A protein surface that mixes charged side chains, nonpolar patches and exposed backbone poses a chemical problem: every polar group that a binder buries gives up water and needs a new partner. The surface here belonged to an ArsR family transcriptional regulator from Desulfovibrio, possibly a single domain of it, and the binder was a nanobody. All structures and binding outcomes below were computed, and none was measured.

Target sequence: MSFQTVLAEDRRLCILRLLSGSPGREANHYVLKTALQSLGHAVSHDVVKGDLAWLDAQGLVATSDKSDVTVATLRAYGQDVADGVASVPGVKRPMPGE

Starting nanobody: QVQLVESGGGLVQAGGSLRLSCAASGFTFGNSLMRWYRQAPGKEREWVAAIRLAGGRIYYADSVKGRFTISRDNAKNTVYLQMNSLKPEDTAVYYCNVRIKLGVFIFRNYWGQGTQVTVSA

Residues are numbered sequentially along each chain, without an antibody numbering scheme. Every swap was made in the binder and judged against the working design, the best one so far. The starting nanobody filled that role at first, although it could not be placed reliably on the target.

The first design combined F105N and F107L in CDR3, where neither phenylalanine had assignable contacts. Its predicted binding fell short of the working design's. Both aromatic rings were gone, but the placement remained too uncertain to say what that cost.

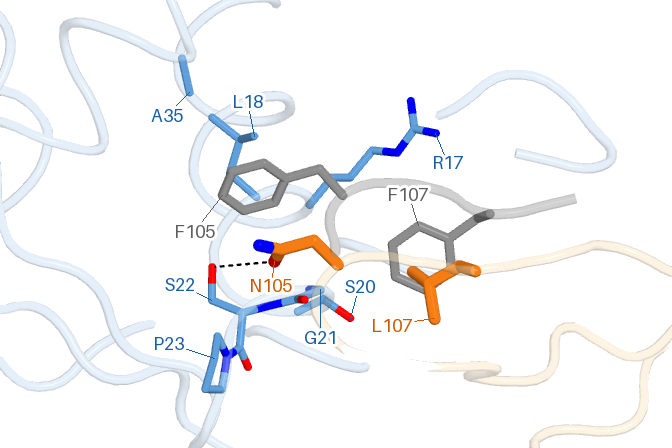
F105N and F107L near target R17, L18, G21 and S22, with old side chains in gray, new ones in orange and target residues in blue. In every panel, a dashed line is a polar contact in that particular model; the text goes by what most predictions agree on, which may be fewer bonds.

F105L and F107W changed the same unplaced pair, shrinking one side chain and enlarging the other. The predicted effect on binding was negative. Both positions stayed hydrophobic, and no dependable contacts emerged to explain the loss.

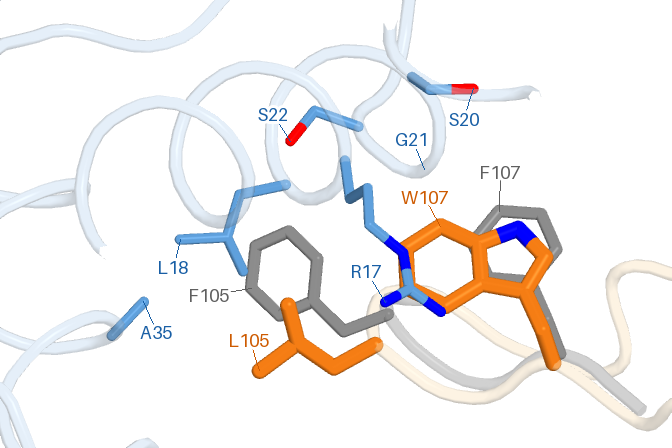
F105L and F107W near target R17, L18, G21 and S22.

In CDR2, R52G and Y59V removed a positive charge and a phenol ring, neither with a known partner. Once they were made, the modelled interaction was undermined. The shorter residues had less reach, though no settled binding mode was available to test that explanation.

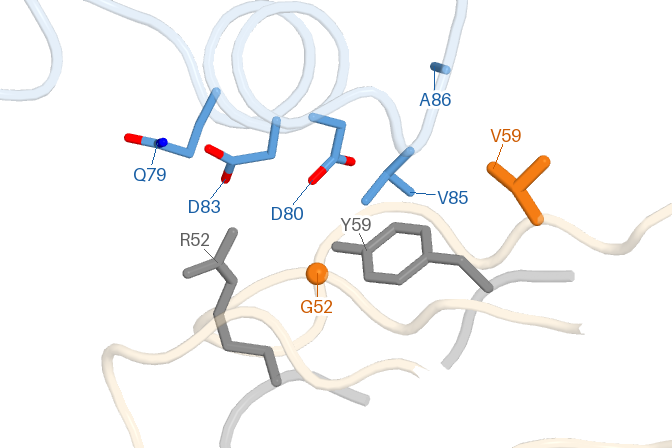
R52G and Y59V near target Q79, D80, D83 and V85.

R57F in CDR2 came with K101R in CDR3, replacing basic residues whose contacts were unresolved. This was probably a worse binder, by prediction. The first swap removed a charge and the second kept one, but their effects could not be separated.

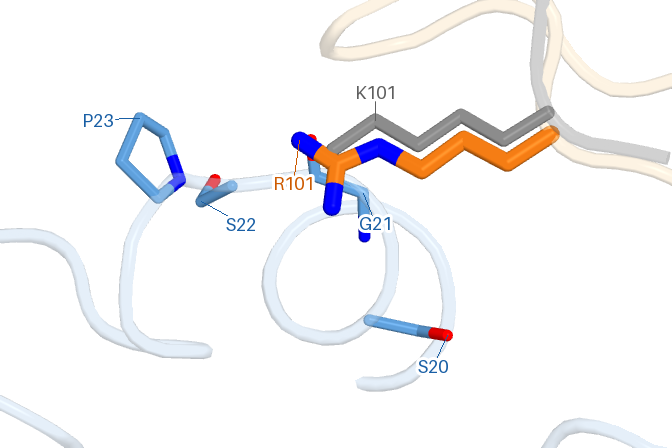
K101R near target S20, G21, S22 and P23.

F107R and N109H altered CDR3 residues that likewise had no established contacts. The computation marked the pair as a likely setback. Neither the arginine nor the histidine found a reliable partner, leaving the cause open.

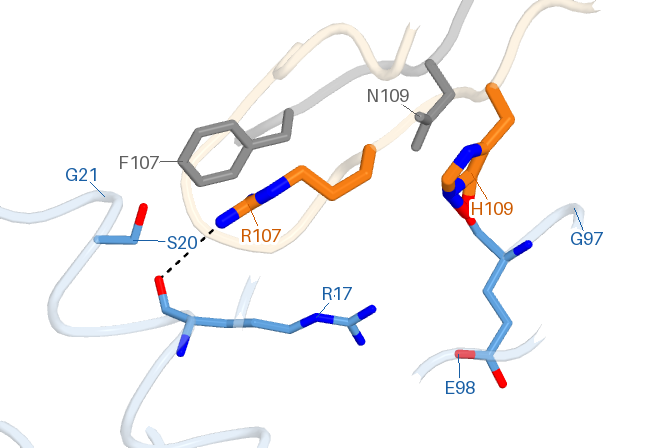
F107R and N109H near target R17, G21, G97 and E98.

R52I and F105Y exchanged a charge for a branched hydrocarbon and added a hydroxyl to a ring, both at positions with undefined contacts. Introducing them was expected to lower binding. The complex remained ill defined, so neither swap could be blamed alone.

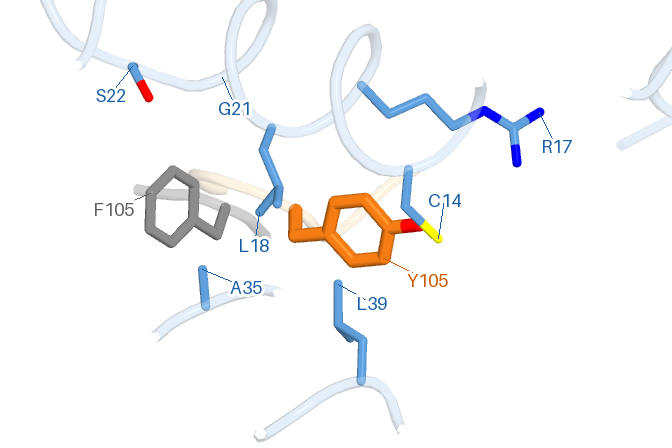
F105Y near target R17, L18, G21 and S22.

R52M was paired with V104Q in CDR3, where the valine also lacked a known partner. The result was a predicted loss relative to the working design. Methionine kept much of arginine's length without its charge, but no trustworthy contacts accounted for the outcome.

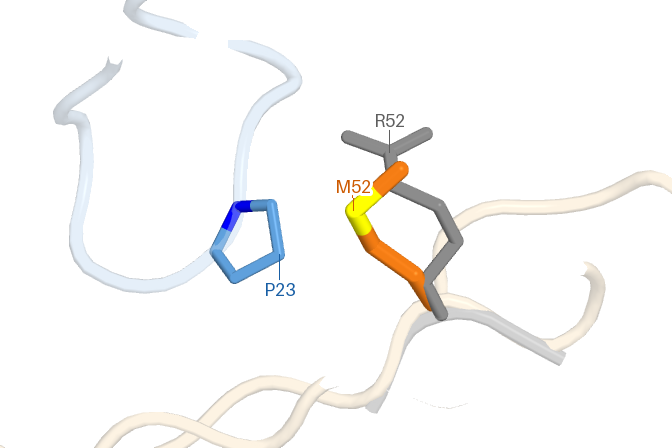
R52M near target P23, with the old binder laid onto the new pose.

Y59M and F105M replaced two unplaced aromatic rings with flexible thioether chains. Their computed effect on binding was negative. Flexible chains cost more entropy to immobilize, though the uncertain structure could not confirm that as the cause.

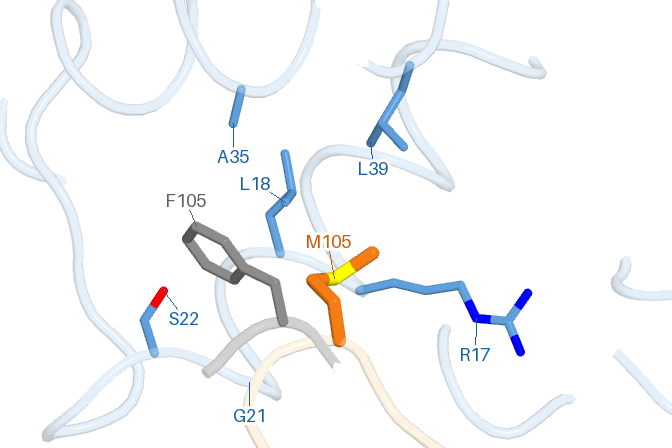
F105M near target R17, L18, G21 and S22.

R52Q and Y59L put an amide and an aliphatic chain at CDR2 positions that still had no assigned partners. With these in place, the predicted interaction weakened, again with no reliable contacts to interpret. The starting nanobody remained the working design.

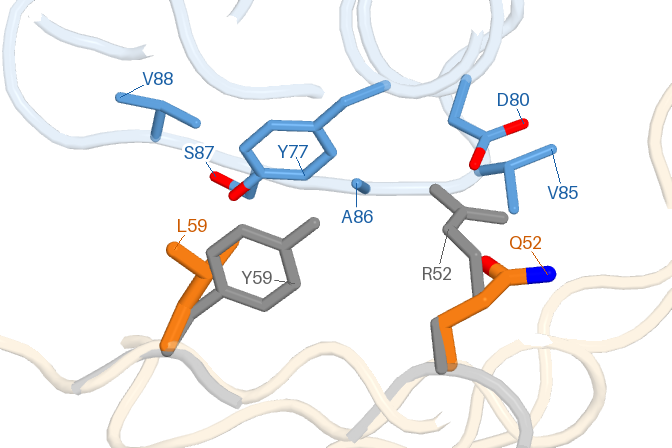
R52Q and Y59L near target Y77, D80 and V85, with the old binder laid onto the new pose.

V104W and N109S enlarged one CDR3 residue and shortened another, neither previously placed against the target. The prediction indicated a probably better binder, and both swaps entered the working design. A defined interface now appeared. W104 hydrogen-bonded to the target's S22 and rested against its S22 and V31, while S109 lay against target G97 and hydrogen-bonded to its backbone. A broad indole and a short hydroxyl side chain may have anchored separate parts of the loop, but the credit belonged to the pair.

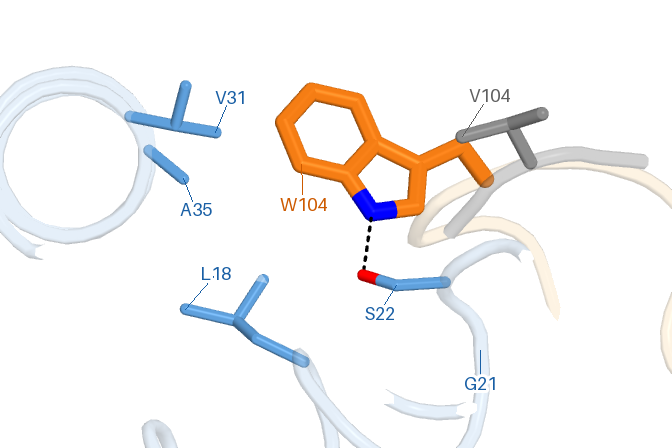
V104W near target L18, G21, S22 and V31.

N97R changed a binder residue at the base of CDR3 that only grazed the target's G97. It was likely a major setback for predicted binding. The nanobody could no longer be placed reliably, perhaps because a long, charged side chain did not fit so close to the target's backbone.

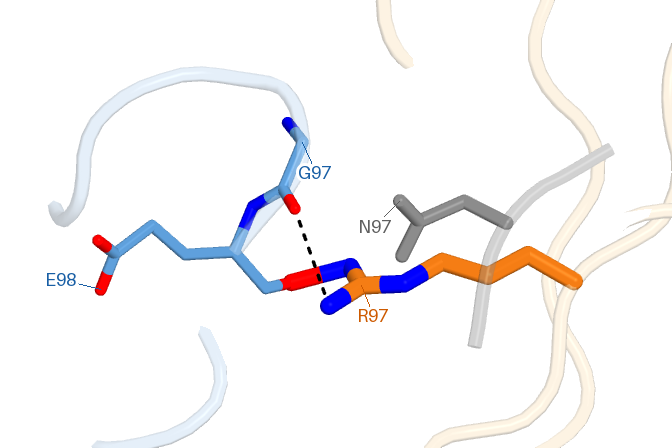
Binder swap N97R near target G97 and E98.

T28D altered a CDR1 threonine that made no lasting contact with the target. Introducing it was predicted to raise binding, and it was carried forward. The aspartate made no lasting contact either, so the interface did not explain the gain.

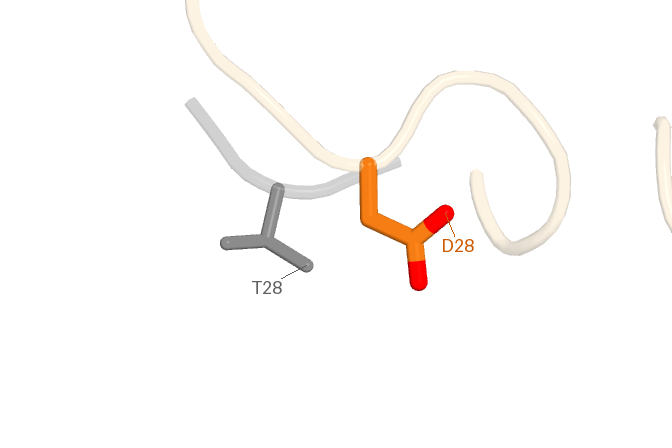
T28D, with no target residue close enough to be drawn.

R99N and F105Q came together in CDR3. R99 had formed a salt bridge with the target's D83 and leaned on its E98, while sitting near the like-charged R17. F105 had packed against target L18, G21 and S22, with a backbone-to-backbone hydrogen bond to G21. The result was a large predicted loss, and the defined binding mode disappeared. Any relief from repulsion was apparently outweighed by losing the salt bridge, the ring or both.

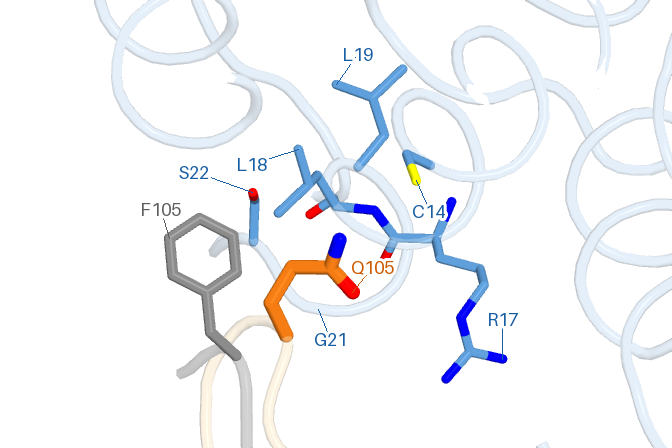
F105Q near target L18, G21 and S22, with the variant laid onto the earlier design's pose.

G55S changed a CDR2 glycine with no steady target contact, while F105Y modified the ring lying against target L18, G21 and S22. The predicted effect on binding was positive, and both joined the working design. S55 gained no steady contact. Y105 kept the packing on target L18 and the backbone bond to G21, and added a hydrogen bond to S22. Tyrosine plausibly suited this partly polar patch, although its contribution was not isolated. The same swap had been part of a losing design earlier, alongside R52I and in a different background.

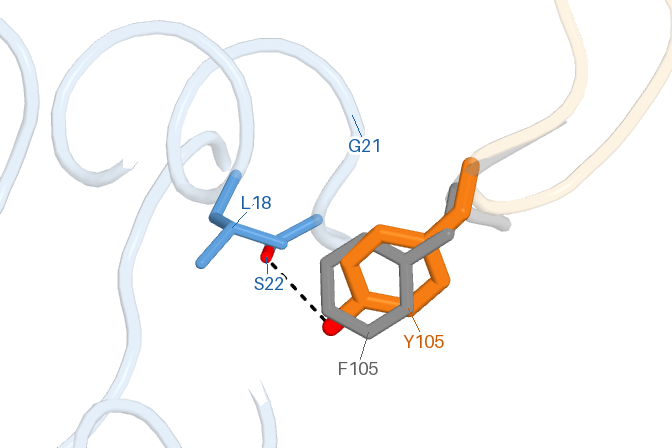
F105Y near target L18, G21 and S22.

L33S shortened a CDR1 leucine that packed against the target's D83, and R52E reversed the charge of an arginine that bridged to target D80 and D83. Once they were made, the modelled interaction was severely undermined and the placement became unreliable. A carboxylate facing acidic residues would be expected to repel them, though the lost leucine packing may also have mattered.

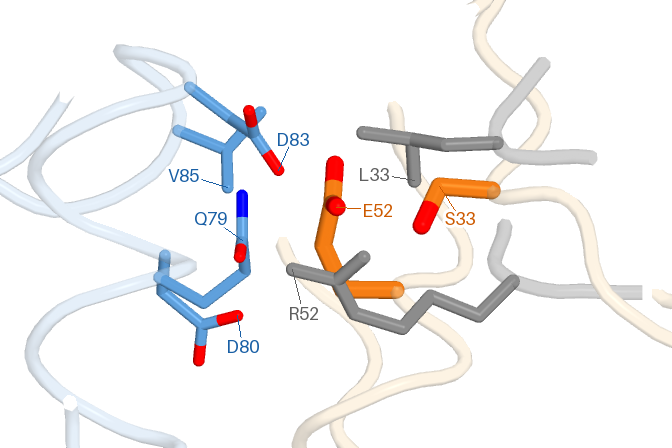
L33S and R52E near target D80, D83 and V85.

Y105E alone replaced the tyrosine that packed on target L18 and hydrogen-bonded to S22 and the G21 backbone. By prediction, this was probably a much worse binder. E105 kept the backbone bond and touched target G21, but lost the L18 and S22 contacts. The side chain therefore seemed to matter, with a carboxylate a poor substitute for a ring beside leucine.

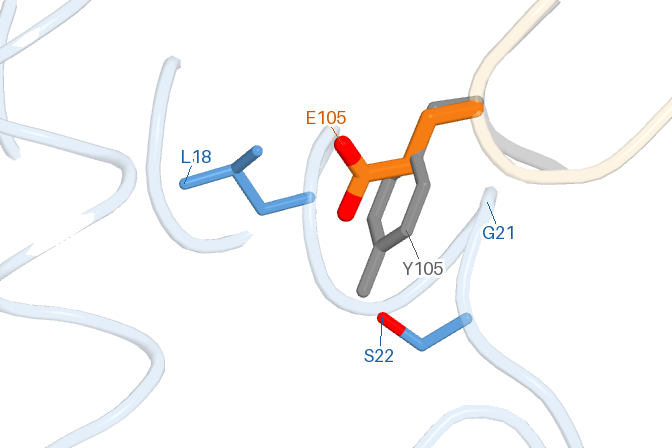
Y105E near target L18, G21 and S22.

R52N and R57H removed CDR2 arginines that both formed salt bridges with target D80, R52 also reaching D83. The pair was likely a severe setback in the computed comparison. Neither replacement held a steady contact, and the interface shifted. Binder W104 left target P23 to pack and hydrogen-bond at L18, and binder R99 gained a bond to the target's E98 backbone. Binder R35 and Y105 lost their bonds to target G97 and S22, respectively. The new contacts apparently could not make up for the missing salt bridges and bonds.

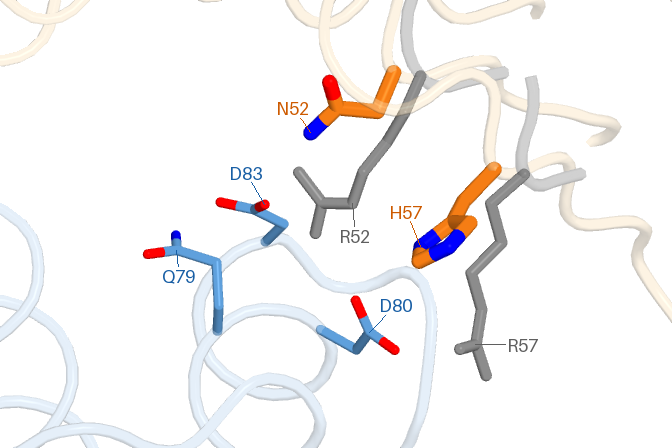
R52N and R57H near target Q79, D80 and D83.

L33I reshaped the leucine resting on target D83, while Y59E replaced a tyrosine that hydrogen-bonded to target D80 and packed against D80 and V85. Introducing them was expected to lower binding sharply. No dependable binding mode remained. Glutamate probably brought repulsion where tyrosine could donate a hydrogen bond, but isoleucine's different branching could have contributed.

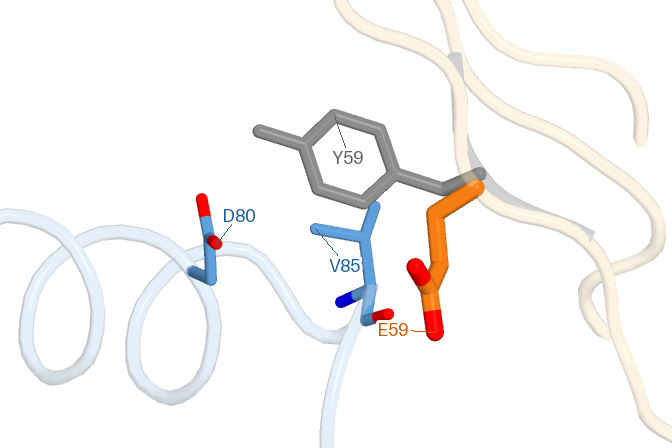
Y59E near target D80 and V85, with the variant laid onto the earlier design's pose.

Y105S removed the ring that contacted target L18 and S22, and S109N restored the original asparagine where serine had bonded to the target's G97 backbone. Predicted binding fell far below that of the working design. S105 kept only the backbone bond to target G21. N109 still lay against target G97 and bonded to the backbones of G97 and E98, but binder R35 lost its bonds to those same residues, and binder R99 lost its packing on E98. The missing ring and competition for backbone partners were both plausible causes.

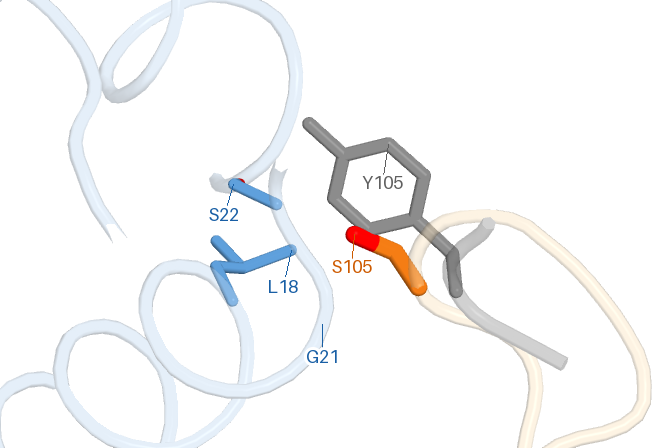
Y105S near target L18, G21 and S22.

The best design overall carried T28D, G55S, V104W, F105Y and N109S. It was predicted to bind far better than the starting nanobody, with moderate confidence in its modelled interface.

Final nanobody: QVQLVESGGGLVQAGGSLRLSCAASGFDFGNSLMRWYRQAPGKEREWVAAIRLASGRIYYADSVKGRFTISRDNAKNTVYLQMNSLKPEDTAVYYCNVRIKLGWYIFRSYWGQGTQVTVSA

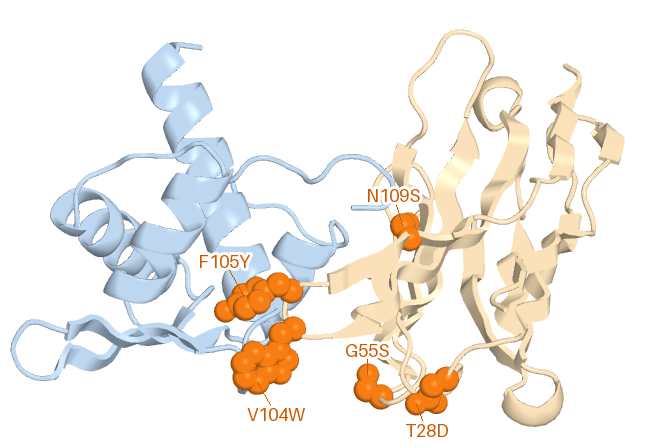
The whole final complex, with the target in pale blue, the binder in pale orange and side chains that differ from the start as orange spheres.

Taken together, the predictions favored positive charge against the target's helical D80 and D83, supplied by binder R52, R57 and R99, with L33 and Y59 packing alongside. Around target L18 and G21 to P23, they favored aromatic side chains, namely binder W104, Y105 and F107. The target's P96 to E98 loop took hydrogen bonds to its backbone from binder R35 and the small S109, while framework Y37, R45 and W111 packed on its P96 and W47 covered its V85. Binder D28 was favored for reasons the contacts did not reveal.

The predictions argued against arginine at binder position 97 and against giving up the ring at 105. They also disfavored designs that removed the interface arginines or placed acids opposite the target's aspartates, although that evidence came from paired swaps.